# Redesigning a minibinder against YjbR

The binder covers a patch of the YjbR protein from an unclassified Agromyces, made up of the end of one helix, the loop that follows and part of a second helix. Here methionine, leucine and proline side chains lie among charged residues and accessible backbone groups.

Target: MSFKDDLAAAKAAVAPAKSPVIEVAVHGKLHQVVFYRASSVDWSHAAMKHLPRMDVALDRKNGYDLAGVSREISAKYGRVLEGDVETQMPAEDWVDFWTVIAPASARDIEASVWHLHEFDAEREIEDAKKASKRRPVSRKKSG

Starting binder, 80 residues: SEQIKSNKQFLKSLIEELDEESKQLIKKMDAPPAEFYIDVFEEKLKQAKERLKESPPYAKEYKKMIKLFKKRIKQAKKLL

Modelled complex:
């Protein structure tokens, strides 16, 4: 199988990568948010803008302020769920959202965003390796 | 403290990395237009100024970052 064929299949995919549903309390009421994985260009651009926080170990490891990056991508890649309906909020509504939620909830969202962009990418490579090793002979004979 | 000493070492290493990376970006300009990198450098400059106010023990290091990004913004604007 060629790289070009796999790229075309990825572009045709119906379900882009997204985080688990994240529950947060806003003014005493439960709400649900999800984040889609940002494009590599948008993620790199955001990461370039945000200096790591010196007292946050994950920032020092990654080389950028994960809180800042998470906030920057919210308008384009964040969604609020009401039942099955996803709503894309404008940037000013996301600013208000990040301002009013509890710090622990903010850290939960930031961790989910990080997992989606950094950890899950490594997992996808590992899963592809496992699938290649487990495939019947007929699938591997094309190589 | 031990934490402050560790954080200062990290900042010194980060400054060296930022210096070299931004220098190479300016020299090669193989990437997006200069106005894009001005935007990046201006945001980093803003953050360094805020951190200077918030973190007195690291003032020397953040002042170095401020000088660096001011220099890179000036260099990038010459490319417009």
């Amino acid at each position: 199988m060629s790289f070009k064929d796999d790229l075309a299949a990825a572009k045709a995919a119906v379900a882009p990568a997204k985080s688990p549903v994240i529950e947060v309390a806003v003014h005493g009421k439960l709400h649900q948010v999800v984040f889609y994985r940002a494009s590599s260009v948008d993620w790199s651009h955001a990461a370039m803008k945000h200096l790591p926080r010196m007292d946050v170990a994950l920032d020092r490891k990654n080389g950028y302020d994960l809180a800042g990056v998470s906030r920057e991508i919210s308008a384009k890649y964040g969604r609020v769920l009401e039942g099955d309906v996803e709503t894309q909020m404008p940037a000013e509504d996301w600013v208000d959202f990040w301002t009013v939620i509890a710090p622990a909830s903010a850290r939960d969202i930031e961790a989910s965003v990080w997992h989606l962009h950094e950890f899950d990418a490594e997992r996808e490579i590992e899963d592809a390796k496992k699938a290649s090793k487990r495939r019947p002979v007929s699938r591997k004979k094309s190589g | 403290s031990e934490q402050i000493k560790s954080n200062k070492q990290f900042l010194k290493s980060l400054i060296e990395e930022l210096d070299e990376e931004s220098k190479q970006l300016i020299k090669k300009m193989d990437a997006p237009p200069a106005e894009f990198y001005i935007d990046v450098f201006e945001e980093k400059l803003k953050q360094a100024k805020e951190r200077l106010k918030e973190s007195p023990p690291y003032a020397k290091e953040y002042k170095k970052m401020i000088k660096l990004f001011k220099k890179r913004i000036k260099q990038a604007k010459k490319l417009l």

The binder's first helix sets N7, F10, L11 and L14 against the target's P52, M54 and R60. Its second helix follows target residues H45 to R53, with K44, Q47 and R51 hydrogen-bonding to their backbone.

All structures and binding changes here are computed predictions, unconfirmed by measurement. Each round mutates the best design so far and is compared with it, and mutations carry forward only where stated.

## Round 1: N7T

What happens when the binder's first-helix N7 becomes threonine?

Result: The ranking is about level. T7 still touches the target's M54 but lacks asparagine's hydrogen bond to target R60, and binder R51 loses contact with target R53. These losses appear tolerable in this design.

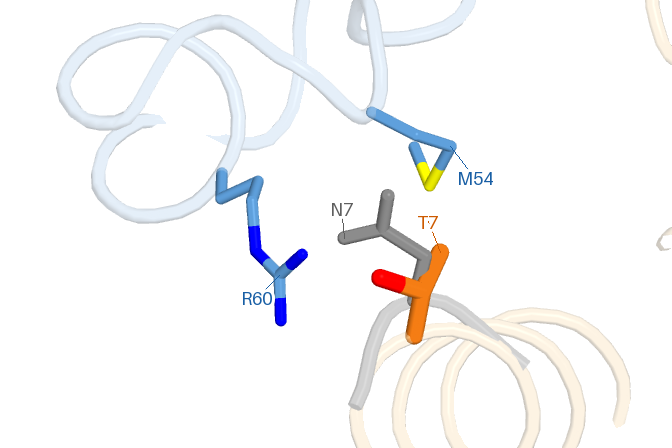
N7T beside target M54 and R60, with the old side chain gray, the new one orange and target residues blue, as in all close-ups. Dashes in these pictures mark polar contacts in a single prediction; the text counts only contacts that most of the models share.

## Round 2: Q47Y and P57E

How does the binder fare with tyrosine at second-helix position 47 and glutamate at loop position 57?

Result: It scores below the starting design, and cannot be placed reliably on the target. Q47 hydrogen-bonds to the target's H50 and the backbone of K49 and L51, which a bulky tyrosine may be unable to do. P57 has no stable contact but could shape the binder's loop, so either mutation may be responsible.

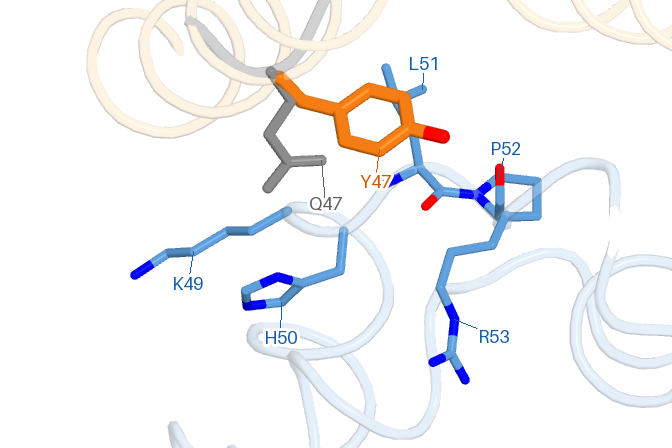
Q47Y near target K49 to R53, with the variant overlaid on the earlier design's pose.

## Round 3: L11A and D39S

What follows from shortening L11 in the first helix and removing the charge of D39 in the second?

Result: Predicted affinity increases greatly, and both mutations carry forward. A11 touches the target's M54 as leucine did, while position 39 makes no lasting contact before or after. Binder N7 gains a hydrogen bond to the M54 backbone and contact with target R60, and binder R51 gains a salt bridge to target D65. Alanine may let the helix settle closer, though this round cannot separate the two mutations.

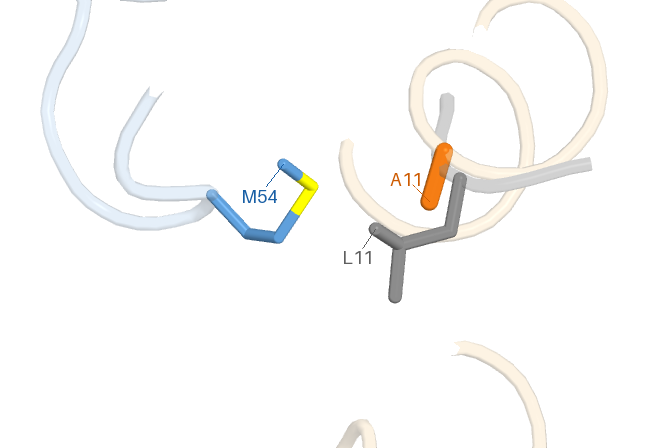
L11A next to target M54.

## Round 4: F36L

Can leucine stand in for the binder's second-helix F36?

Result: The variant scores about even with the best design so far. The phenylalanine ring rests against the target's H45 and M48, whereas leucine holds on to neither. This edge of the interface seems to contribute little.

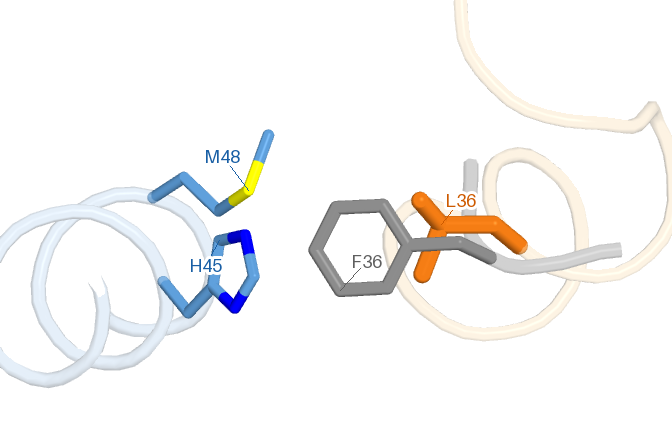
F36L with target H45 and M48.

## Round 5: S22T

What does an added methyl group do at position 22 of the binder's first helix?

Result: The design ranks higher, and S22T is kept. Neither serine nor threonine is in regular contact with the target, so the contacts do not explain the gain.

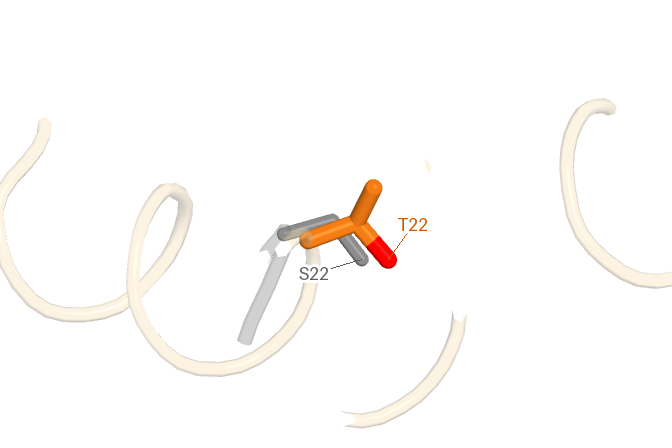
S22T, with no target residue near enough to draw.

## Round 6: A11L

What if the binder's position 11 returns to leucine?

Result: The modelled interface deteriorates sharply. Leucine still touches the target's M54, but binder N7 loses its bond to the M54 backbone, binder R51 its salt bridge to target D65, and binder Y58 its contact with target D55. Because S39 remains, this points to alanine as a major source of the round 3 gain. The larger side chain probably holds its neighbours away from their partners.

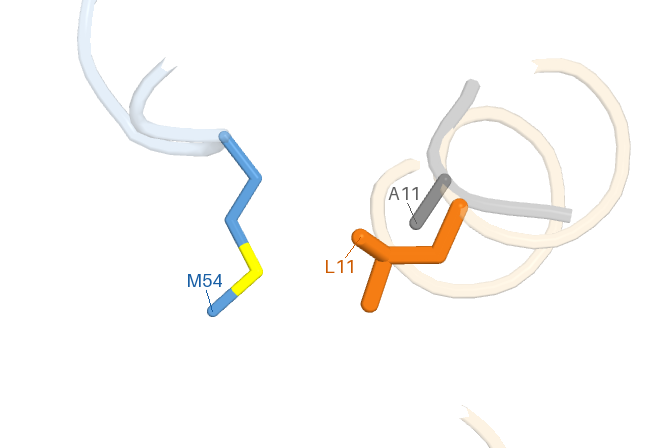
A11L alongside target M54.

## Round 7: Q9T

How does threonine do in place of the binder's first-helix Q9?

Result: It ranks lower. Neither residue engages the target consistently, leaving the drop unexplained by contacts. Threonine's branched side chain generally suits a helix less well than glutamine, which might matter here.

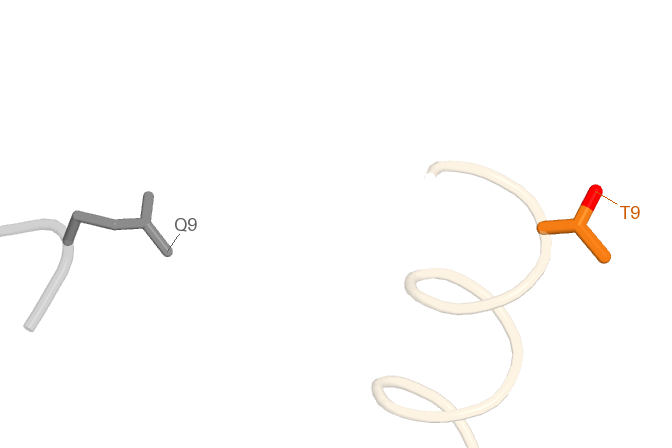
Q9T, with the old binder overlaid on the new pose and no target residue within drawing range.

## Round 8: K23P

What comes of putting proline at position 23 of the binder's first helix?

Result: The variant scores above the best design so far and replaces it. Like the lysine, P23 has no persistent target contact. Proline restricts the backbone and could influence the binder's shape, but the contacts offer no explanation.

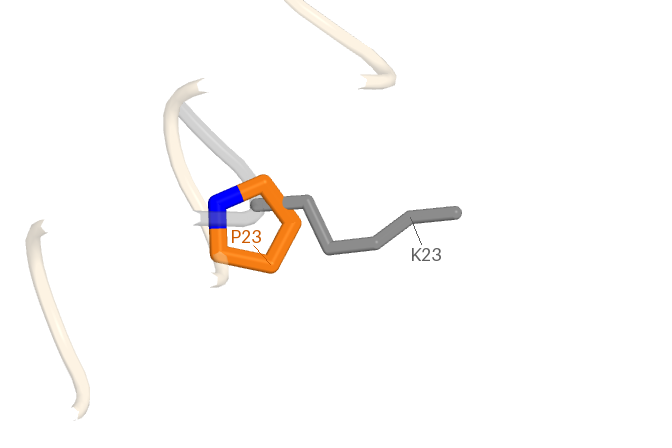
K23P, with no target residue close enough to show.

## Round 9: R51H and F69R

What happens with histidine at the binder's second-helix position 51 and arginine at third-helix position 69?

Result: The design ranks far lower, and its placement becomes uncertain. Binder R51 hydrogen-bonds to the backbone of target L51 and P52, lies against L51 and R53, and pairs with D65. Histidine is shorter and mostly uncharged, so it is unlikely to do all this. F69R also puts a charge where a ring touched target L51, and either change could explain the loss.

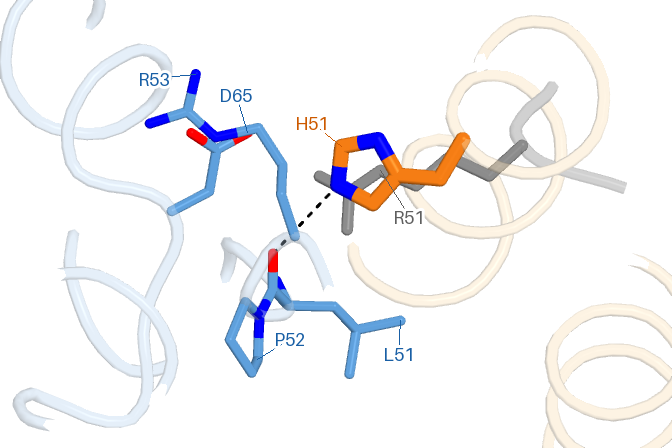
R51H with target L51, P52, R53 and D65.

## Round 10: S39P and K44W

How does the binder's second helix respond to proline at 39 and tryptophan at 44?

Result: Predicted affinity decreases. W44 keeps lysine's hydrogen bond to the target's M48 backbone and its contacts with K49 and L51, while position 39 still makes none. Binder Y62 now reaches target M54, but binder Q47 loses its bond to target H50, and binder M65 leaves target L51. Proline may distort the helix, or tryptophan may crowd its neighbours.

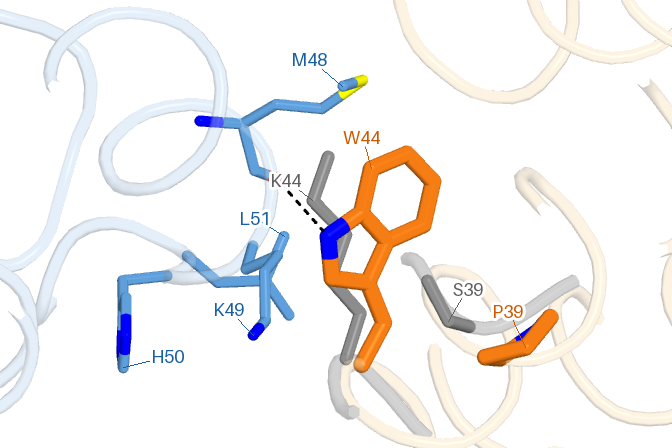
K44W and S39P, with target M48 to L51.

## Round 11: A11L

What does leucine at position 11 do now that the binder carries P23?

Result: It scores below the best design so far. Contact with target M54 persists, but binder N7 no longer lies against target R60, nor binder Y58 against target D55. Extra bulk again seems to loosen the surrounding contacts.

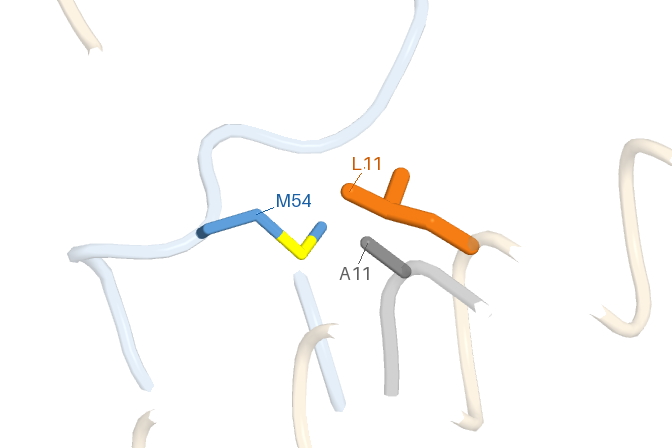
A11L beside target M54.

## Round 12: F36V

What if the binder's F36 shrinks to valine?

Result: The ranking is essentially unchanged. Contacts with the target's H45 and M48 disappear, as does the one between binder K44 and target K49. As with leucine, the ring appears dispensable.

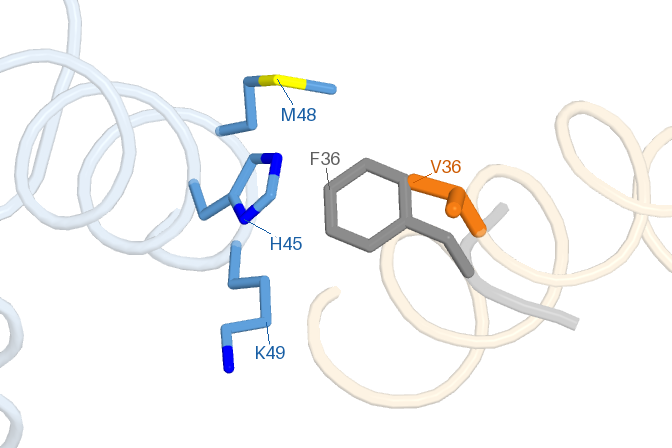
F36V with target H45, M48 and K49.

## Round 13: F10Y and R51W

How does the binder fare with tyrosine at first-helix position 10 and tryptophan at second-helix position 51?

Result: It scores far below the best design so far and adopts a different pose. Position 10 leaves the target's P52, M54 and R60 for V41 and H45. W51 touches target M48, with arginine's backbone bonds and salt bridge gone. Losing that polar network is a plausible cause, but tyrosine's added hydroxyl may contribute.

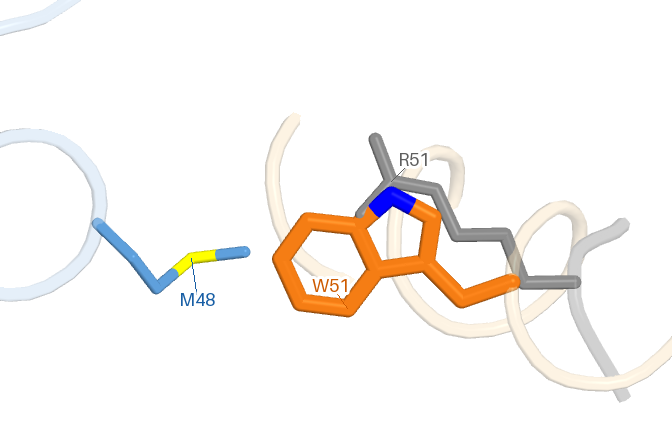
R51W and target M48, with the old binder overlaid on the new pose.

## Round 14: Y58L

Can leucine replace the binder's loop residue Y58?

Result: The modelled interface deteriorates. Tyrosine spans the target's M54 and D55, while leucine reaches only M54. Binder N7 loses its M54 backbone bond and its packing against target R60. New binder contacts (S6 to R60, N7 to D55, Y62 to M54) evidently do not compensate, suggesting that the ring helps organize this region.

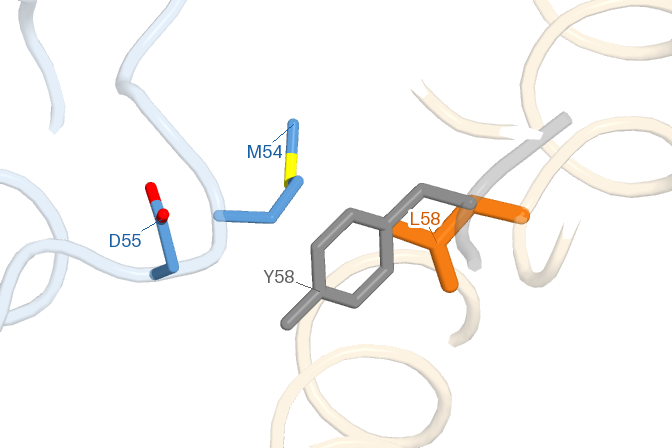
Y58L with target M54 and D55.

## Round 15: F10L and Q47M

What follows from leucine at the binder's first-helix position 10 and methionine at second-helix position 47?

Result: The variant ranks much lower, with no dependable binding position. Leucine offers less surface than the ring that meets target P52, M54 and R60, and methionine cannot reproduce glutamine's hydrogen bonds to the target loop. Their separate costs are unknown.

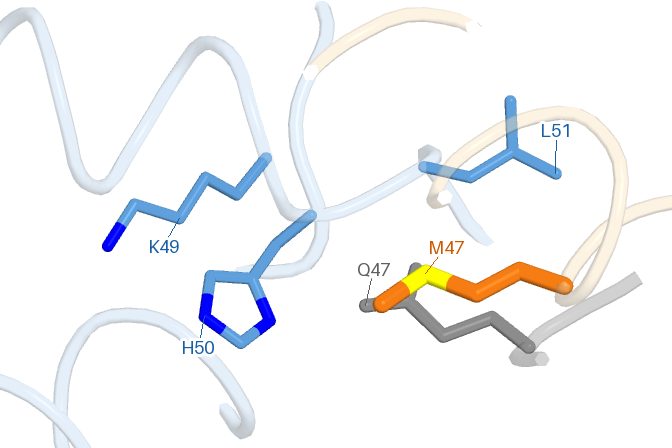
Q47M near target K49, H50 and L51.

## Round 16: A11E

What happens with glutamate at the binder's first-helix position 11?

Result: Predicted affinity decreases steeply and the pose shifts. E11 loses alanine's contact with target M54, and binder N7 loses both M54 and its bond to target R60. Binder Y62 picks up M54, and binder Q47 settles against target L51, without making up the difference. Glutamate is probably too large, as leucine seems to be, and its charge is a poor match for methionine.

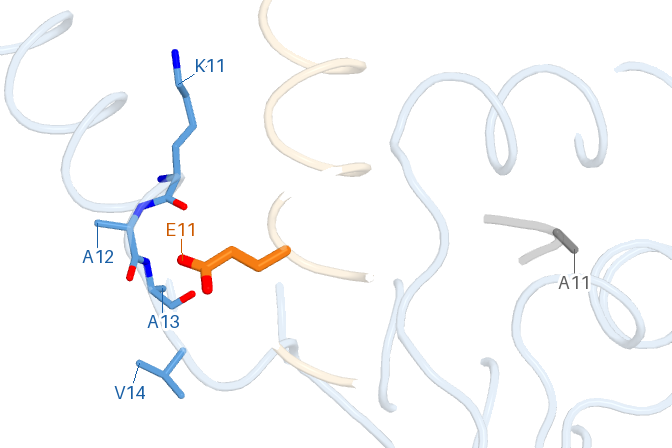
A11E with target K11 to V14, the old binder overlaid on the new pose.

## What this target wants

The best design overall comes from round 8 and carries L11A, S22T, K23P and D39S. It ranks far higher than the start, with a confidently modelled interface.

Final binder: SEQIKSNKQFAKSLIEELDEETPQLIKKMDAPPAEFYISVFEEKLKQAKERLKESPPYAKEYKKMIKLFKKRIKQAKKLL

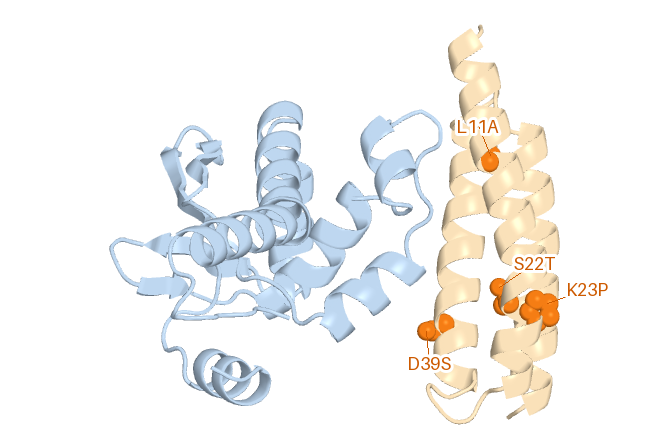
The final complex, with the target pale blue, the binder pale orange and side chains that differ from the start as orange spheres.

Around the target's M54, the predictions favor a small alanine at binder position 11, an aromatic Y58, and F10 lying across target P52, M54 and R60. Binder N7 adds hydrogen bonds here, although threonine is tolerated in the starting design.

From target M48 to P52, they favor side chains that hydrogen-bond to the backbone: binder K44, Q47 and R51, the last also pairing with target D65. Binder M65 and F69 provide nonpolar cover for target L51. Positions 10, 44, 47, 51 and 69 change only in paired mutations, so their individual importance is inferred.

Binder position 36 tolerates smaller nonpolar residues, and T22 and P23 are favored for reasons the contacts do not reveal. The predictions argue against bulk or negative charge at 11, leucine at 58, threonine at 9, and combinations that give up Q47 or R51.